The target is an OsmC family protein from Gammaproteobacteria: MAMKSISVTAYLGTAYTIEADIRGHRAIIDQPQAGGGSDLGPSPLELFLFSLAGCIGSIARIAATQQRIALRGMRISVEGDLNPAGLLGKPSEDRVGFQTITIAAEIDADLSDDAKLKFLDEVCARCPLHDNIHYETALRHSMLEADCTV

The starting design is a 70-residue minibinder: VNEELSDDDAFFRRLLKRLKKKAAKLAGGKSSVASYVASRRGNVYLVLLRVGKKTLFYIIIRARRRRRRQ

Computed backbone of the complex, before any changes:
Amino acid sequence: MAMKSISVTAYLGTAYTIEADIRGHRAIIDQPQAGGGSDLGPSPLELFLFSLAGCIGSIARIAATQQRIALRGMRISVEGDLNPAGLLGKPSEDRVGFQTITIAAEIDADLSDDAKLKFLDEVCARCPLHDNIHYETALRHSMLEADCTV
Amino acid sequence: VNEELSDDDAFFRRLLKRLKKKAAKLAGGKSSVASYVASRRGNVYLVLLRVGKKTLFYIIIRARRRRRRQ
């Protein structure tokens, strides 16, 4: 199996609204008006949680098809708990990111409760975004200093 | 592989209390998580709660104590 590369480019202008074109799908991130934004889209934290819910749902569909399980649907709720002090630049001993992420699922399928639990455990083990939260992933970043002196 | 939840994890006790409260609220505010099943693999908890006619499946991913910031 060859490595697959997935990339997204997002554009920030002079306000909080952030836009991307993702394979022809327009995506918008913003902040609520109380936070100084225009409320034109979900926040980055909200989309992170939605992407996790979406990953679980997508893997569940794939696994159910492979196992010939009649998965009629799922309801997936994701909550994250964080101390906002770090993202606001205030002193804190807490990490900046989510301290706890809680995923709740209702599974409409022809499985016993014990089988649903094992199915969900498999789905989480196969979910790339769940894996990225569970384990460390190498991050590289740098600032390129643009020297515009001409 | 599921681990027994017999270790004295204060986090799990607080978590379970919170989940039972949420589940009871969904069942119309009556007491009665009728049963639960739980297992843990590292910092991930799987919890099944039965309350009234509902069965709720929870996956909880817990960050460890503060890590180096990046």

The site centres on a target strand running from Q99 to I107. The binder's third strand pairs with it, forming backbone hydrogen bonds from F57, I59 and I61 to target A105, I103 and I101. Alongside lie target helices that offer hydrophobic surface (L117, L120, C124, I133), histidines (H130, H134) and acidic groups (D113, D114, D121). Throughout, residues numbered above 70 are the target's and the rest are the binder's. All structures and effects described here are computational predictions assessed at the interface, not measurements.

## Mutant 1

The combination L46→F, L56→F and F57→A is predicted to impair binding. In the starting design, second-strand L46 rests on target L117 and D121, L56 meets E106, and F57 lies against I107, K116, L117 and L120. Alanine may leave a gap and the new rings may crowd their neighbours, but the mutant cannot be placed reliably.

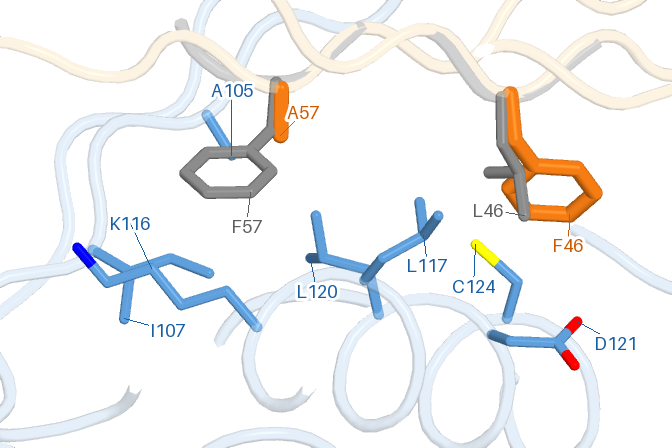
F57→A and L46→F near target I107, L117, L120 and D121, with old side chains gray, new ones orange and target residues blue. Here and below, any dashes link polar atoms that lie close in one sampled model; the discussion ignores those that don't recur across predictions.

## Mutant 2

Pairing F57→Y with I61→R ranks lower than the start. I61 normally contacts target H130 and I133. Both mutations bring polar groups to largely hydrophobic surfaces, a plausible cost, although the new contacts are uncertain.

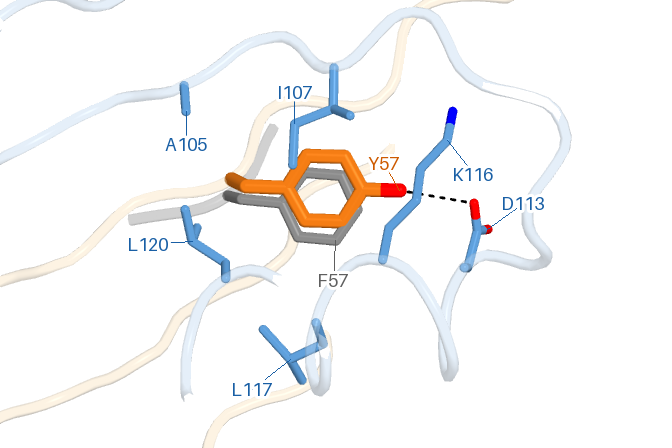
F57→Y beside target I107, K116, L117 and L120.

## Mutant 3

Y58→F alone is predicted to improve binding and becomes the current lead. Either ring lies against target A104 from the third strand, so the hydroxyl appears dispensable, and a less polar ring may better suit alanine's methyl group. Binder K54 also comes close to target R75, a meeting of like charges that does not explain the gain.

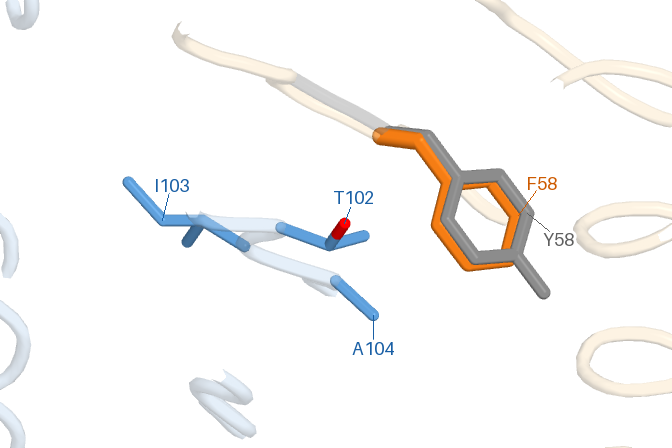
Y58→F with target T102, I103 and A104.

## Mutant 4

L15→Q with F57→V is predicted to be deleterious. No dependable binding geometry emerges. Valine offers less surface to the patch around target L117, while L15, in the binder's helix, has no stable target contact and may instead support the fold. Either mutation could be responsible.

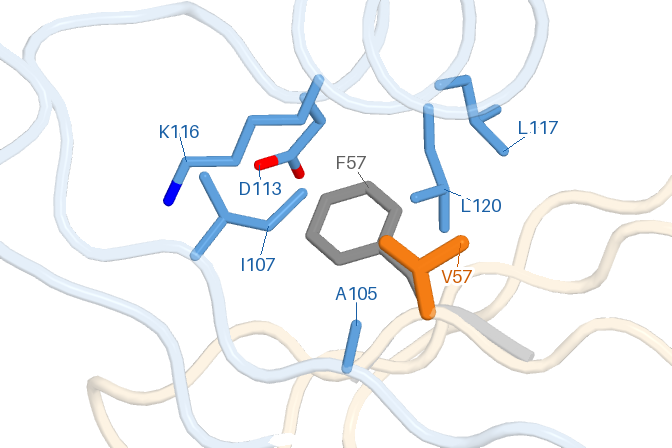
F57→V near target A105, K116, L117 and L120.

## Mutant 5

Together, R18→H, L48→N and F58→D rank far lower. In the current lead, helix residue R18 forms a salt bridge with target D81, second-strand L48 touches D113, and F58 covers A104. The new interface is unresolved, but losing a positive charge and making two hydrophobic positions polar could disturb all these contacts.

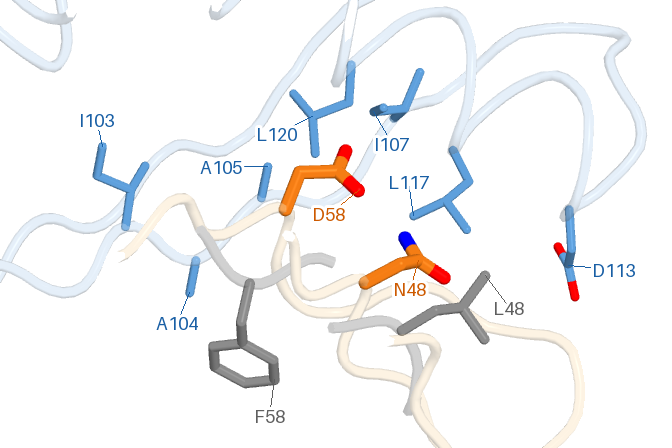
L48→N and F58→D, superimposed on the earlier pose, near target A104, D113 and L117.

## Mutant 6

R18→M, R50→K and F57→Y are predicted to impair binding severely. Methionine cannot keep the salt bridge to target D81, lysine shortens the second-strand side chain that pairs with D113, and tyrosine again adds a hydroxyl near hydrophobic residues. The modelled complex is too uncertain to show which matters.

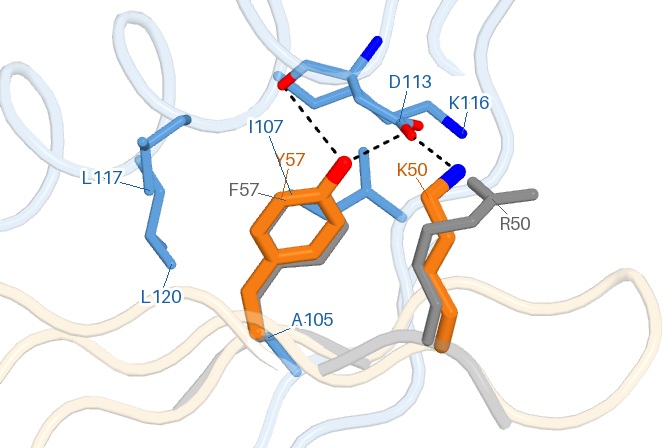
F57→Y and R50→K with target D113, K116, L117 and L120.

## Mutant 7

The mutant carrying T55→H, I61→L and R64→D ranks lower. In the current lead, third-strand T55 hydrogen-bonds to target D113, I61 fits against H130 and I133, and loop residue R64 has a backbone hydrogen bond with R95. Altered shapes along the pairing strand may fit less well, though no reliable structure confirms this.

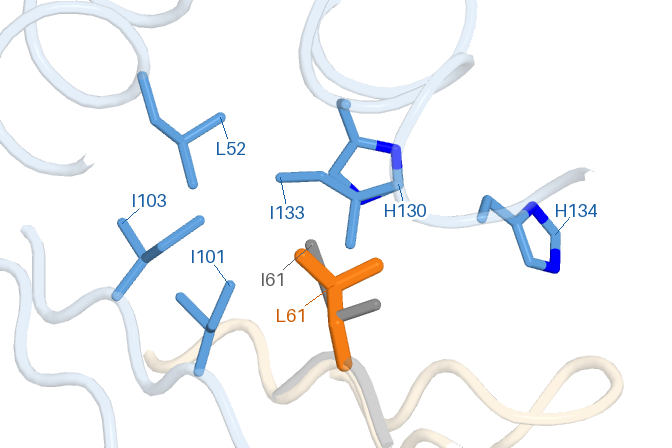
I61→L among target I101, H130, I133 and H134.

## Mutant 8

A63→K is predicted to be roughly neutral and is not carried forward. Sitting just beyond the third strand, lysine keeps alanine's contacts with target R95 and Q99 and adds hydrogen bonds to the backbone of I133 and H134. Binder R18 gains a salt bridge to E79 while L46 loses contact with D121, so gains and losses may cancel.

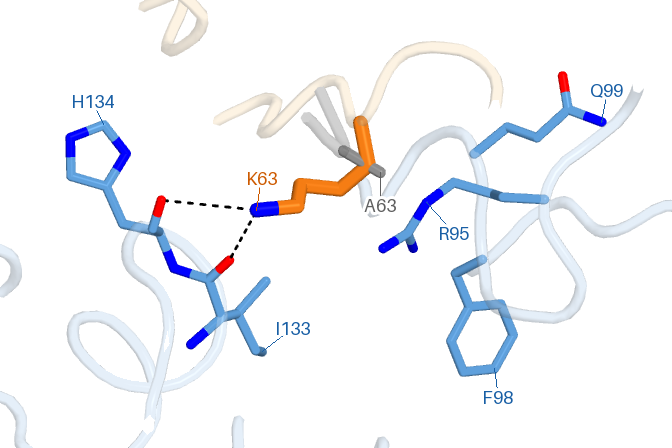
A63→K with target R95, Q99, I133 and H134.

## Mutant 9

Introducing L26→T, R41→M and I61→M is predicted to be deleterious. Helix residue L26 only grazes target A104, whereas first-strand R41 forms a salt bridge with D121. Losing that charge, or putting a flexible chain against H130 and I133, could explain the result, but the mutant's placement is doubtful.

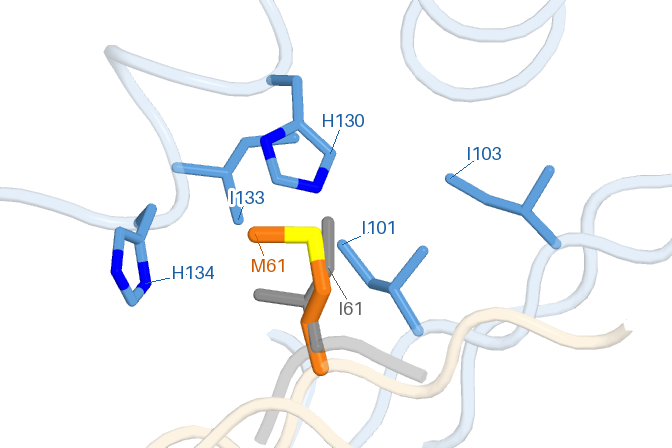
I61→M near target I101, H130 and I133.

## Mutant 10

With L48→N, F58→H and I59→M, the design ranks far lower. I59 ordinarily reaches from the middle of the pairing strand to target L120 and C124. Reshaping it while making positions 48 and 58 more polar may erode hydrophobic packing, although the resulting contacts cannot be assigned.

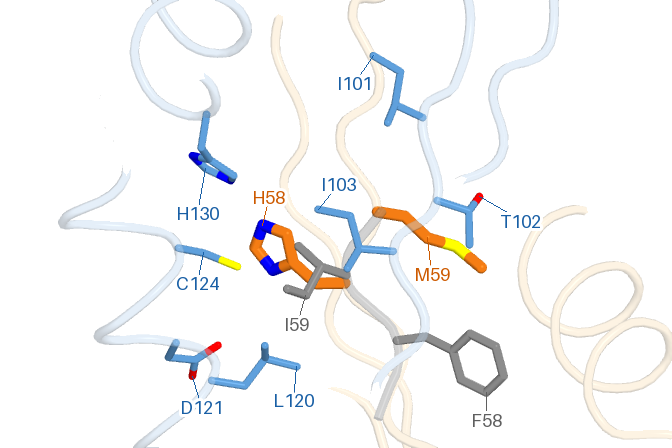
F58→H and I59→M beside target T102, I103, L120 and C124.

## Mutant 11

F58→W plus R66→I is predicted to impair binding. Tryptophan may be too bulky for the position over target A104, while R66, in the binder's tail, only brushes V96 beforehand. Without a trustworthy model of the complex, the cause remains open.

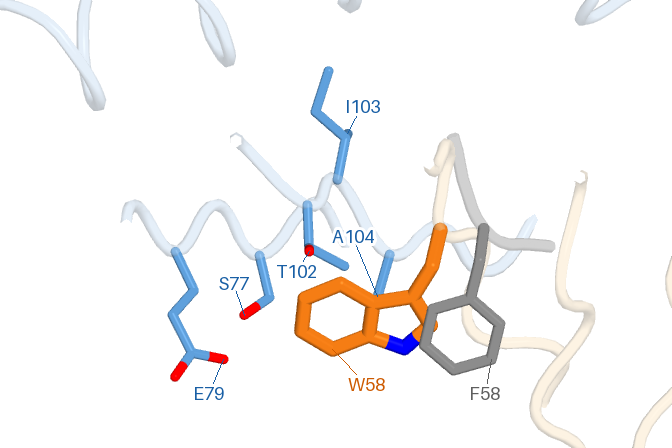
F58→W, overlaid on the earlier pose, near target S77, E79, T102 and A104.

## Mutant 12

V37→R, V44→I and A63→K are predicted to be beneficial, and all three enter the current lead. On the first strand, arginine replaces a marginal contact with target L117 by a salt bridge to D114. On the second, I44 keeps the contact with H134 but not H130. K63 hydrogen-bonds to the I133 backbone, and binder K22 gains a hydrogen bond to S77. Since A63→K alone is about neutral, the new salt bridge is an attractive explanation, though it is not tested separately.

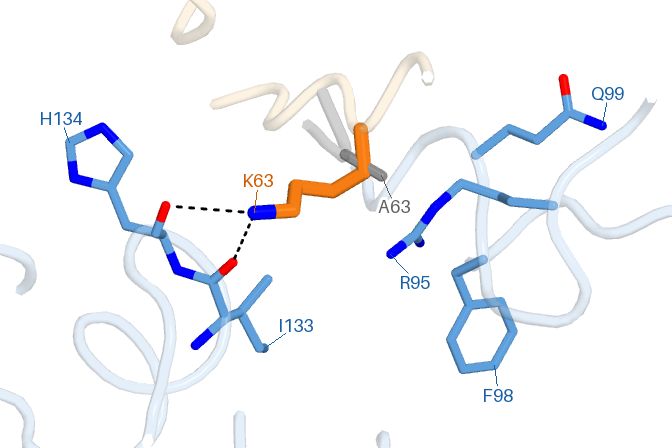
A63→K beside target R95, F98, Q99 and I133.

## Mutant 13

The set F58→L, I59→L and R64→F ranks lower. L58 still touches target A104, and position 64 has no persistent contact before or after. L59 retains its backbone bond to I103 and its contact with C124, but exchanges L120 for H130. Strand pairing survives here, so poorer side-chain fit may be the cost.

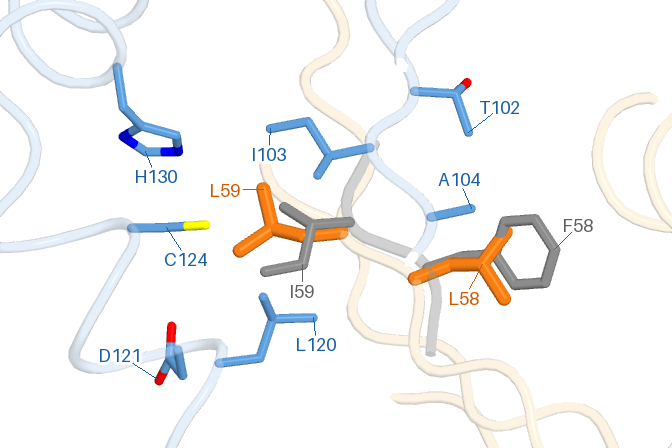
I59→L and F58→L with target A104, L120, C124 and H130.

## Mutant 14

L56→I with F57→V is predicted to improve binding, and both join the current lead. Position 56 gives up target E106 and only skims A104 and A105. V57 keeps the backbone bond to A105 and the contacts with K116 and L117, trading I107 and D113 for L120, while F58 now also reaches T102.

Both new residues are β-branched, a shape that favors strands and may steady the pairing. F57→V also occurs in the lower-ranked mutant 4, which suggests that the accompanying mutation or the surrounding sequence matters.

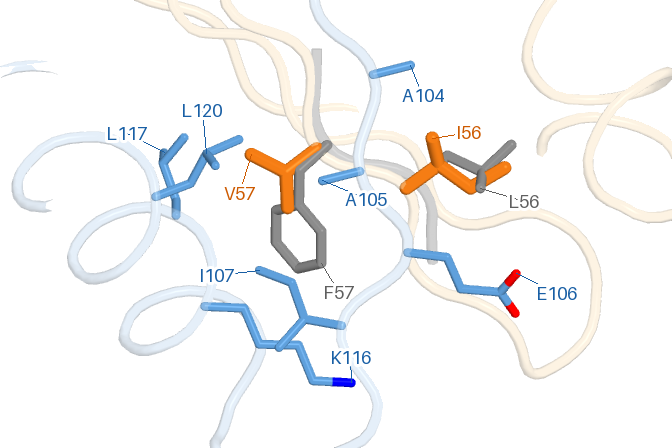
F57→V and L56→I near target A105, E106, K116, L117 and L120.

## Mutant 15

R41→Y and R67→E are predicted to be strongly deleterious. Tyrosine cannot reproduce the salt bridge from R41 to target D121. R67 has no lasting contact, but reversing its charge may be unfavorable near so acidic a site. Both readings are tentative because the complex is poorly defined.

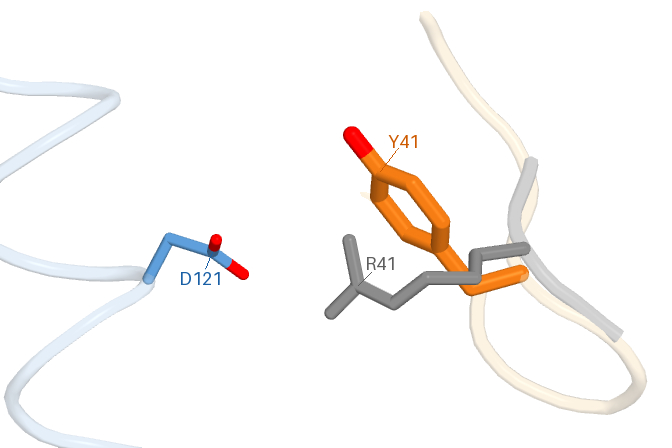
R41→Y and target D121.

## Mutant 16

On its own, S39→R ranks far lower. This first-strand serine makes no regular target contact, whereas arginine lies against L117 and forms a salt bridge with D121. Binder I44, L48 and I59 gain contacts too, but V57 loses K116 and L117, and K22 loses its packing against E79. The long side chain may compete for surface that is already well used, outweighing an apparently favorable charge pair.

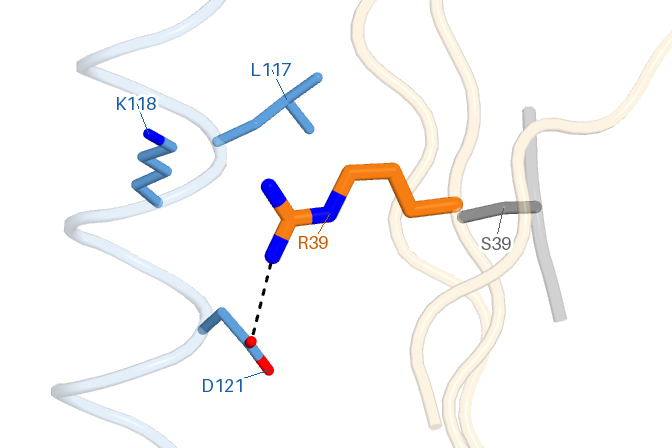
S39→R with target L117, K118 and D121.

## Mutant 17

Combining L5→V, R50→L and K54→R ranks higher, and all three pass into the current lead. Position 5, in the opening loop, makes no consistent contact either way. L50 gives up the salt bridge to target D113, and third-strand R54, like lysine, pairs with E106 while lying near R75. These local contacts do not explain the gain. It may arise elsewhere, as binder R18 gains a salt bridge to E79, L26 meets R75 and L48 meets L117, although F58 loses T102 and R66 loses R95.

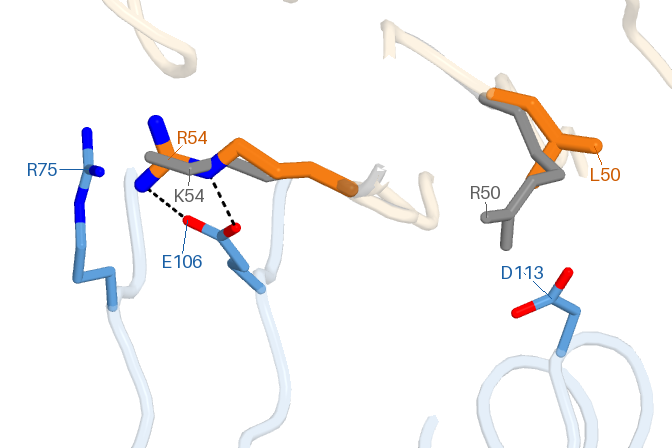
K54→R and R50→L near target R75, E106 and D113.

## The resulting design

Mutant 17 is the best design overall and ranks far higher than the start, with a confidently predicted interface. It carries L5→V, V37→R, V44→I, R50→L, K54→R, L56→I, F57→V, Y58→F and A63→K.

Its sequence is: VNEEVSDDDAFFRRLLKRLKKKAAKLAGGKSSVASYRASRRGNIYLVLLLVGKRTIVFIIIRKRRRRRRQ

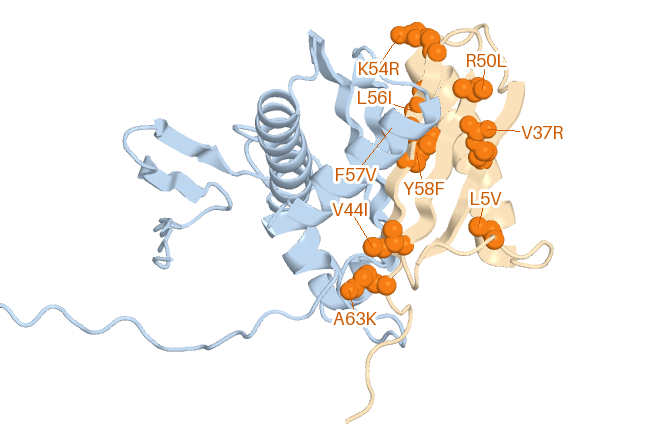
The final complex, with the target pale blue, the binder pale orange and side chains that differ from the start as orange spheres.

## What the target asks of a binder

The predictions favor a strand that pairs through binder positions 57, 59 and 61 with target A105, I103 and I101. Valine at 57, alongside isoleucine at 56, and isoleucines at 59 and 61 give a β-branched, hydrophobic strand that covers L117, L120, C124 and I133. At 58, phenylalanine is preferred to tyrosine over A104. Hydrophobic residues at 44, 46 and 48 extend the packing against the target's helices.

Around this core, the models favor basic residues facing target acids: R18 and K22 near E79, R37 at D114, R41 at D121, R54 at E106, and an arginine-rich tail near E93, D94 and E136. The salt bridge from position 50 appears dispensable.

The clearest change to avoid is arginine at 39. With less certainty, because they occur only alongside other mutations, the predictions also disfavor replacing R41, I59 or I61, placing alanine or tyrosine at 57, making 48 polar, and exchanging F58 for a polar, smaller or bulkier side chain.